# Mutating a nanobody against a bacterial acyl-CoA thioesterase

The starting design is a 126-residue nanobody that meets a bacterial acyl-CoA thioesterase mainly through CDR3.

Target: MGSCIMAKKQPIQTCRITLQVPFHDLDPMQVVWHGNYYKYFDLARFELFHQSGIELYGLYKKTGLLLPITRTNCKHIASLSYGDEFTCTASLIEAHIKIVIDFEIRRIADNILCATARGEQVAVQMPEKELLLEIPEYIRHALDGTV

Starting design: DVQLVESGGGLVQAGGSLRLSCAASGFTFSDYNMYWGRQAPGKGREWVSGINRNGDNTAYASSVKGRFTISRDNAKNTLYLQMNNLKPEDTALYYCVKNERPSNYIVENFNNFSYWGQGTQVTVSS

Predicted structure:
Amino acid sequence: MGSCIMAKKQPIQTCRITLQVPFHDLDPMQVVWHGNYYKYFDLARFELFHQSGIELYGLYKKTGLLLPITRTNCKHIASLSYGDEFTCTASLIEAHIKIVIDFEIRRIADNILCATARGEQVAVQMPEKELLLEIPEYIRHALDGTV
Amino acid sequence: DVQLVESGGGLVQAGGSLRLSCAASGFTFSDYNMYWGRQAPGKGREWVSGINRNGDNTAYASSVKGRFTISRDNAKNTLYLQMNNLKPEDTALYYCVKNERPSNYIVENFNNFSYWGQGTQVTVSS
């Protein structure tokens, strides 16, 4: 059979947050509107960087470095409803040429996988608007804990 | 000055219960998510449980889920951890931990947290 599951890359670092669905995140079907999932991914991503000592808002002001998102996707598997508690886990997969983060959303009550996603980011040096060939070493070391 | 003072630790036999308290001062307690962490001898600090500022959203490490209950009393600026069915592997110094900033989500890692109490020792004998 399929043995591709055996090749799953181990994350370099993982951050998990717990949220509760607010009323204003619902669509007319009384479930979380699919666009709000990207907001949850953003929160987990921001916290992943913060726990590595990288304050994304301040990074640009100090160094001119931007880490723009270049690709995102999301697979919706099960819904979340008002009041549901869920985890969003951000798992850093790669931080060399680009930053690759996988996301997983699970409903806490039954541990059902609700969504998966992947985001990709690159490094751009301002003001030159230079796309860097690699993620800068100081960022890579902060993310893998070898500062 | 942020101050977090834990109490309620002690020696207890396996299967027993303890209730930890953390008296908080020096900040607006009701604006912040709060956490319990622990450190067993020879090990790093371990995330145990978290609670949002309103007390209506909680999270637990898998090793304690179903046995421990985090709660808070914002009128008394106090965080609690009810620990039931204690096991020898729960033996640790237990810390009260304040979130770095107000937020609308519970963080389940402690990699960059600055505000820790001095801890209260829990020892579970077999």
């Amino acid at each position: 059979m399929g043995s591709c599951i055996m090749a799953k890359k181990q994350p370099i670092q993982t951050c998990r947050i717990t949220l509760q669905v607010p009323f204003h995140d619902l669509d007319p079907m009384q479930v979380v509107w699919h666009g709000n999932y990207y907001k949850y991914f953003d929160l987990a991503r921001f916290e992943l960087f913060h726990q590595s000592g990288i304050e994304l808002y301040g990074l640009y002001k100090k160094t001119g470095l931007l880490l723009p998102i270049t690709r995102t996707n999301c697979k919706h598997i099960a819904s979340l409803s008002y009041g549901d508690e869920f985890t969003c886990t951000a798992s850093l997969i790669e931080a060399h040429i680009k930053i690759v983060i996988d996301f997983e959303i699970r409903r806490i009550a039954d541990n059902i996988l609700c969504a998966t996603a992947r985001g990709e980011q690159v490094a751009v040096q301002m003001p030159e608007k230079e796309l860097l060939l690699e993620i800068p070493e100081y960022i890579r070391h902060a993310l893998d804990g070898t500062v | 000055d942020v101050q977090l003072v834990e109490s309620g630790g002690g020696l207890v036999q396996a299967g027993g219960s303890l209730r930890l308290s953390c008296a908080a001062s020096g900040f607006t307690f009701s604006d912040y998510n709060m956490y319990w962490g622990r450190q067993a001898p020879g090990k790093g600090r371990e995330w145990v449980s978290g609670i949002n500022r309103n007390g209506d959203n909680t999270a637990y490490a898998s090793s304690v889920k179903g046995r421990f209950t985090i709660s808070r009393d914002n009128a008394k600026n106090t965080l609690y951890l009810q620990m039931n069915n204690l096991k020898p592997e729960d033996t640790a110094l237990y810390y009260c931990v304040k979130n770095e900033r107000p937020s609308n989500y519970i963080v389940e890692n402690f990699n960059n947290f600055s505000y820790w109490g001095q801890g209260t020792q829990v020892t579970v004998s077999s």

Residues are numbered sequentially along each chain, not by an antibody scheme. The binder's I106 and E108 pair backbone to backbone with the target's strand residues T18 and R16. The binder's E100, R101, V107, N111 and N112 lie against a target helix carrying F46, E47, H50 and Q51, while Y105 reaches both strand and helix. From CDR2, N57 and A59 touch the target's E85 and T18, respectively.

All structures and effects here are computed predictions, not measurements. Each round mutates the incumbent, the best design so far, and is compared with it.

## Round 1: Y105R

The binder's CDR3 residue Y105 rests against the target's I17, L19, L43 and E47, and hydrogen-bonds to E47. What follows for predicted binding when it becomes arginine is a large impairment. The variant cannot be placed reliably. Arginine could pair with E47, but its charge probably suits the neighbouring hydrophobic side chains poorly.

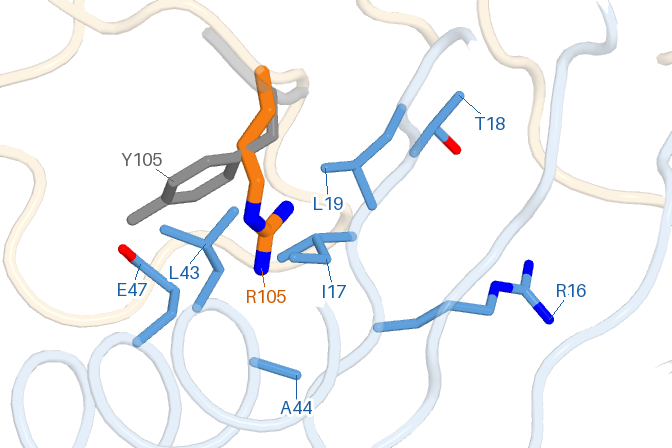
Y105R on the earlier design's pose near target I17, L19, L43 and E47, with the old side chain gray, the new one orange and target residues blue. Dashes in these pictures mark polar contacts in a single prediction; some don't hold up in repeat predictions, and the text doesn't count them.

## Round 2: Y105Q

Glutamine replaces the same tyrosine between the target's strand and helix. In this variant, the modelled interaction is greatly weakened, and no dependable pose emerges. Glutamine can donate a hydrogen bond, but likely covers too little of I17, L19 and L43.

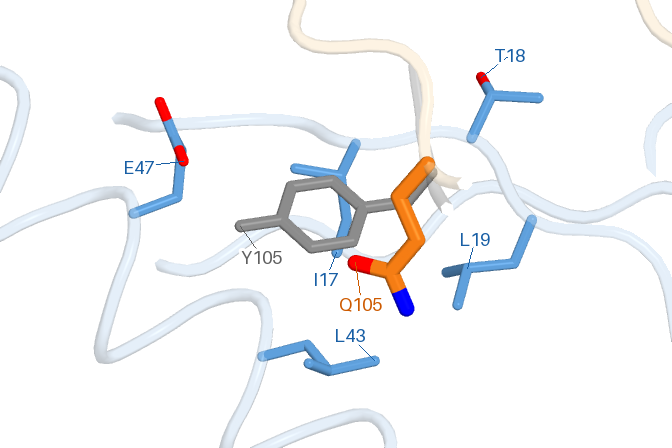
Y105Q on the earlier design's pose, with target I17, L19, L43 and E47.

## Round 3: Y105M

Methionine takes the place of Y105 and its contacts with that patch. The predicted verdict is a severely impaired binder, again without a settled position. A flexible hydrophobic chain seems insufficient, suggesting that the site needs the ring, the hydroxyl or both. Y105 stays.

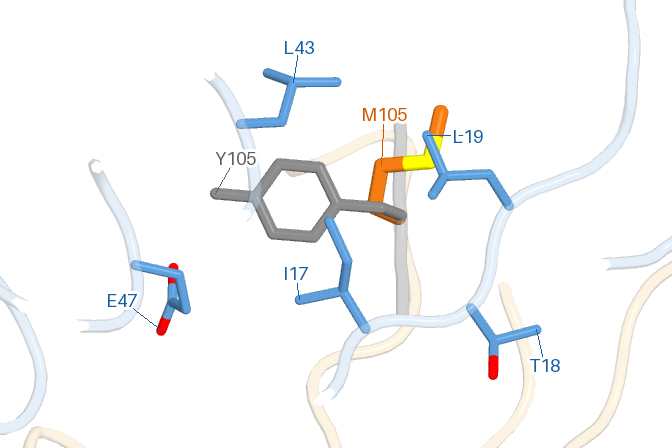
Y105M on the earlier design's pose, with target I17, L19, L43 and E47.

## Round 4: R101K

The binder's R101, in CDR3, leans on the target's F46 and forms a salt bridge with E47. Lysine here leaves the complex's predicted stability about unchanged. K101 makes no lasting contact, and the binder also loses E100's packing on H50 and N109's backbone hydrogen bond to Q51. The salt bridge thus appears dispensable. The incumbent stays.

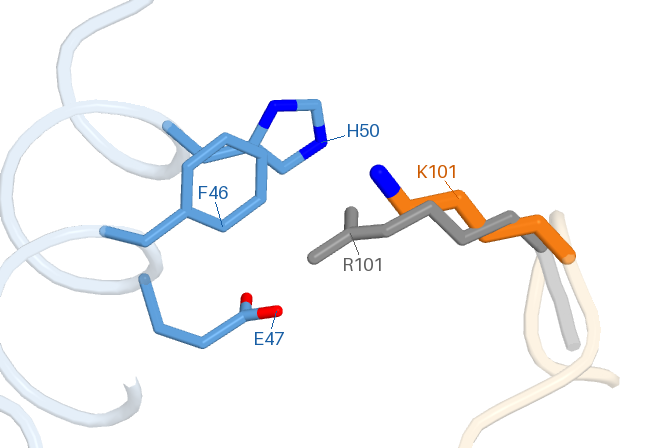
R101K beside target F46, E47 and H50.

## Round 5: R101E

Glutamate reverses the charge of R101, which sits against F46 and E47. For R101E, predicted binding is lower, and the pose is uncertain. Repulsion from the target's E47 is a plausible cause.

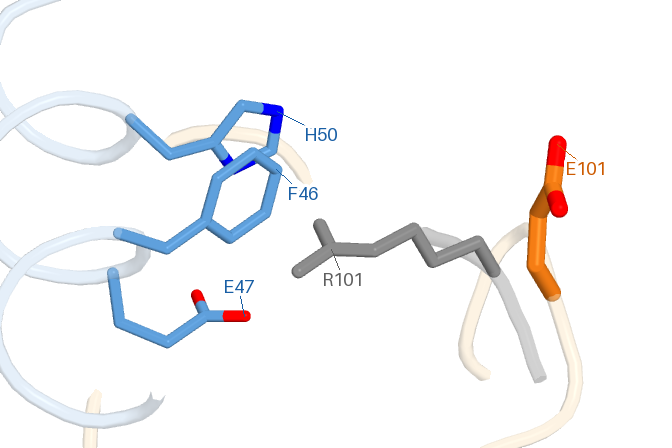
R101E beside target F46, E47 and H50.

## Round 6: R101Y

Tyrosine replaces the arginine that contacts F46 and E47. What follows for predicted binding is enhancement. Y101 still packs on F46 and trades the salt bridge for a hydrogen bond to E47. A rigid ring with a polar tip may serve this aromatic and acidic pair better than a flexible cation.

Elsewhere, the binder's F113 reaches H50 and N112 gains a hydrogen bond to Q51's backbone. N112's packing on Q51, N109's backbone bond to Q51 and A59's contact with T18 disappear. R101Y is carried forward.

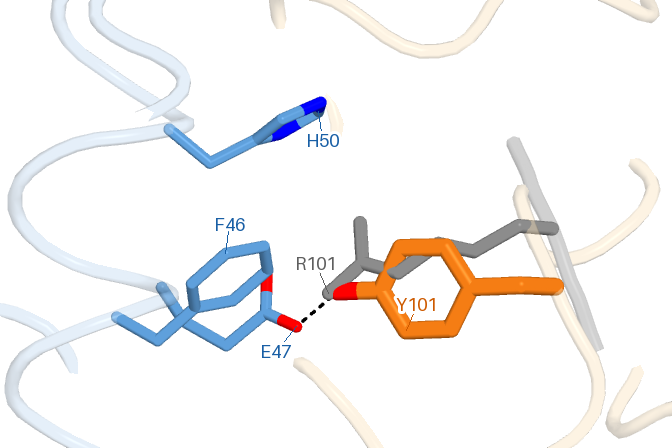
R101Y beside target F46, E47 and H50.

## Round 7: N104T

The binder's N104, in CDR3, only grazes the target's T18, L19 and L43. In the N104T variant, the modelled interaction is weakened. Threonine finds no stable contact, and F113 leaves H50. Its branched side chain may disturb the loop next to Y105, though the contacts do not establish this. N104 stays.

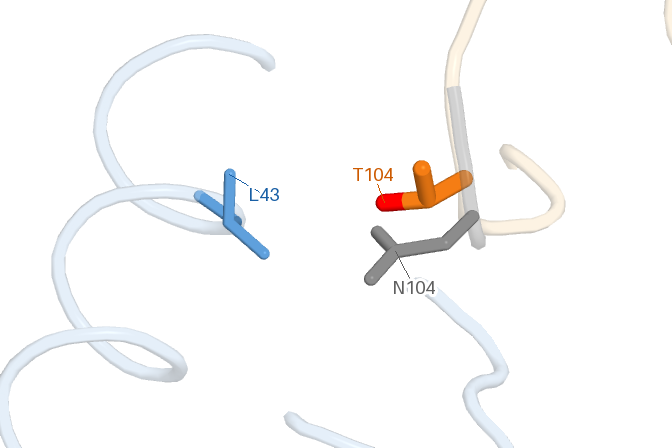
N104T near target L43.

## Round 8: N52T

The binder's N52, in CDR2, has no regular contact with the target. With threonine there, the predicted verdict is a roughly equivalent binder. T52 makes no consistent contact either, and N57's hydrogen bond to the target's E85 is lost at little apparent cost. The mutation is not kept.

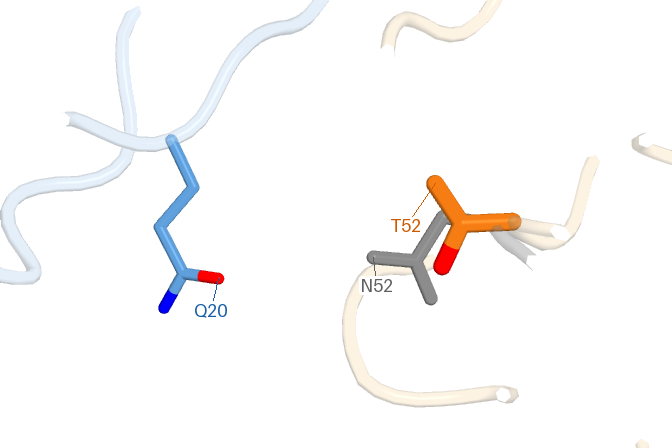
N52T near target Q20.

## Round 9: N57T+N112P

The binder's N57 packs against and hydrogen-bonds to the target's E85, while N112, in CDR3, bonds to the backbone of H50 and Q51. Together, the mutations are predicted to stabilize the complex greatly.

T57 keeps the bond to E85. P112 gives up the backbone bonds and sits against Q51 and G53. The binder's E100 gains a hydrogen bond to H50, Y101 extends its packing to H50, and V107 reaches I17. Proline may stiffen CDR3 in a shape that fits the helix end, but this round cannot separate the two mutations. Both are carried forward.

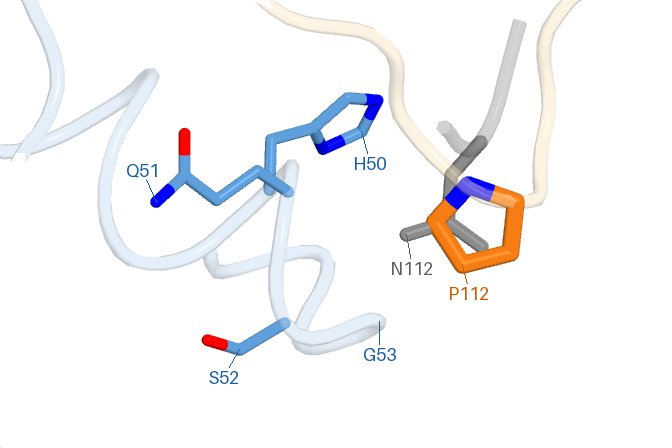
N112P beside target H50, Q51, S52 and G53.

## Round 10: Y101F+F110Y

The binder's Y101 lies against F46, E47 and H50 and hydrogen-bonds to E47, while F110, in CDR3, only brushes Q51. For this pair of mutations, predicted binding is much lower, with no trustworthy pose. Removing the hydroxyl that can bond to E47 is one possible cause, but the added hydroxyl at 110 could also be responsible. Neither is kept.

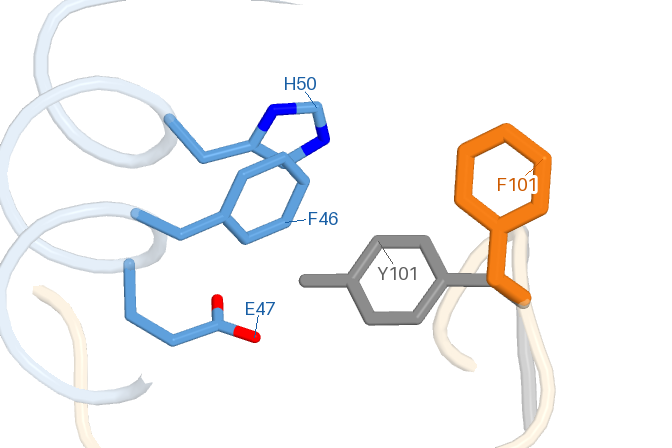
Y101F on the earlier design's pose, with target F46, E47 and H50.

## Round 11: I106Y

The binder's I106, in CDR3, pairs through its backbone with the target's T18. What follows for predicted binding when it becomes tyrosine is a large impairment, and the placement is unresolved. Tyrosine has the same backbone groups, so its bulk or the loss of β-branching may disrupt the pairing. I106 stays.

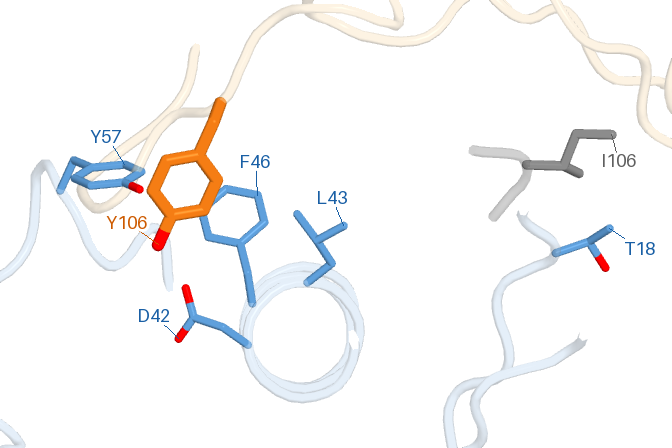
I106Y on the earlier design's pose, with target T18, D42, L43, F46 and Y57.

## Round 12: Y105N+N111T

The binder's Y105 still contacts I17, L19, L43 and E47, and N111, in CDR3, rests on H50 and Q51. In the double variant, the modelled interaction is greatly weakened and no clear pose remains. Losing the tyrosine could suffice, given rounds 1 to 3, so the effect of N111T is unknown. Both are dropped.

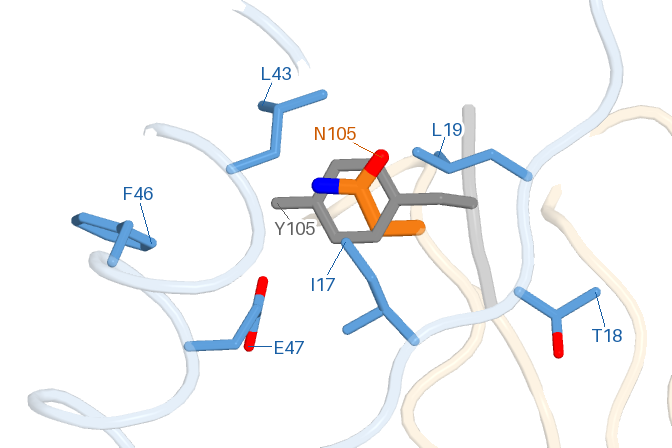
Y105N beside target I17, L19, L43 and E47.

## Round 13: T57N

The binder's T57 hydrogen-bonds to the target's E85, and this mutation restores asparagine while keeping P112. The predicted verdict is a severely impaired binder that cannot be positioned reliably. Threonine therefore matters alongside P112, and proline alone does not account for round 9. Both residues can bond to E85, so the contacts leave the difference unexplained. T57 stays.

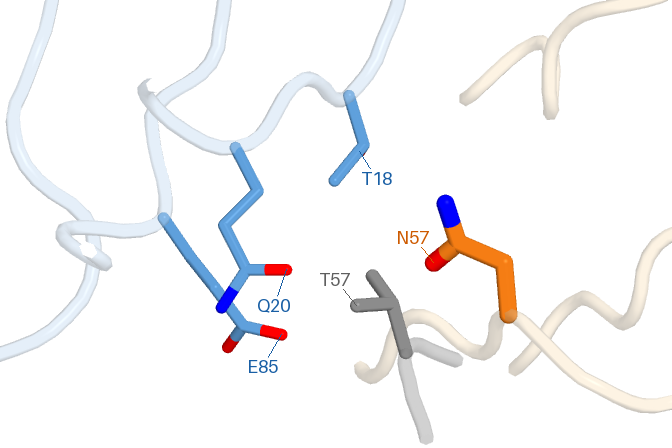
T57N beside target T18, Q20 and E85.

## Round 14: N109S

The binder's N109, in CDR3, touches and hydrogen-bonds to the target's Q51. Serine here is predicted to stabilize the complex. S109 keeps the hydrogen bond without the packing, suggesting that a smaller polar group fits more easily. N109S is carried forward.

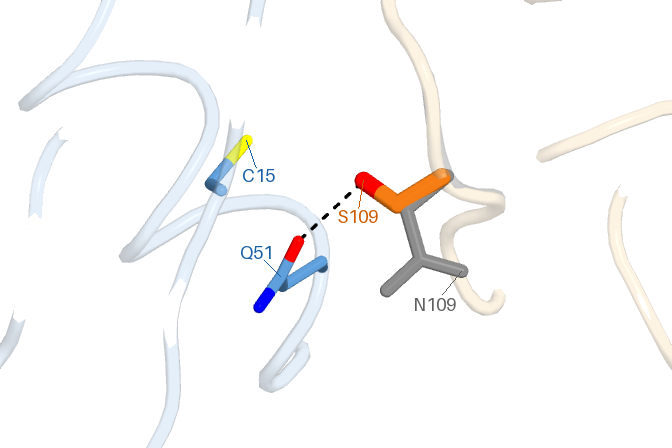
N109S beside target C15 and Q51.

## Round 15: S109F

Phenylalanine replaces the serine that bonds to Q51. For S109F, predicted binding is much lower, and no convincing pose is found. The ring cannot make that hydrogen bond and is probably too large, consistent with serine outperforming asparagine. S109 stays.

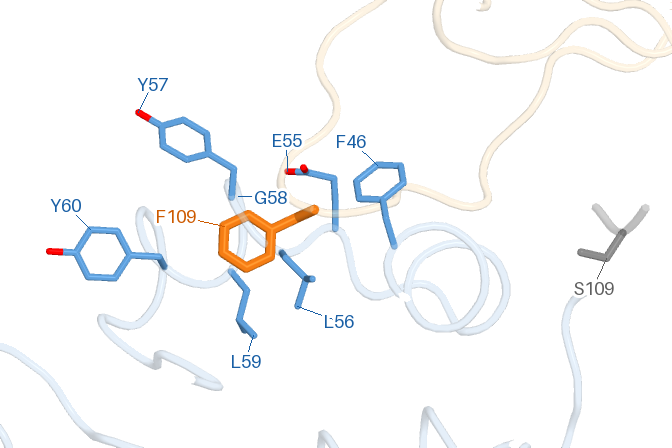
S109F on the earlier design's pose, with target F46, E55, L56 and Y57.

## The final design

The best design, from round 14, carries N57T+R101Y+N109S+N112P. It has a confidently modelled interface and is predicted to bind far better than the start.

Final design: DVQLVESGGGLVQAGGSLRLSCAASGFTFSDYNMYWGRQAPGKGREWVSGINRNGDTTAYASSVKGRFTISRDNAKNTLYLQMNNLKPEDTALYYCVKNEYPSNYIVESFNPFSYWGQGTQVTVSS

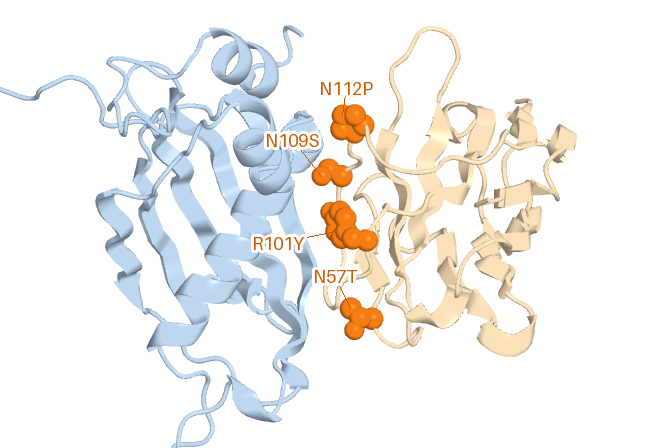
The final complex, with the target pale blue, the binder pale orange and side chains that differ from the start as orange spheres.

## What this target wants

The predictions favor a CDR3 that spans strand and helix, with tyrosines at binder positions 105 and 101. Y105 covers the target's I17, L19 and L43, Y101 lies against F46 and H50, and both hydrogen-bond to E47. Along the strand, they favor keeping I106 paired with T18. The binder's E108, never varied, adds backbone pairing and a salt bridge with R16.

Near the helix end, the predictions favor a small polar serine at 109 for the target's Q51. They also favor proline at 112, against Q51 and G53, together with threonine at 57, facing E85. The binder's E100, N111 and F113 gather around H50.

The predictions argue against non-aromatic replacements at 105, negative charge at 101, large rings at 106 or 109, threonine at 104, the Y101F+F110Y pair, and restoring asparagine at 57 alongside P112.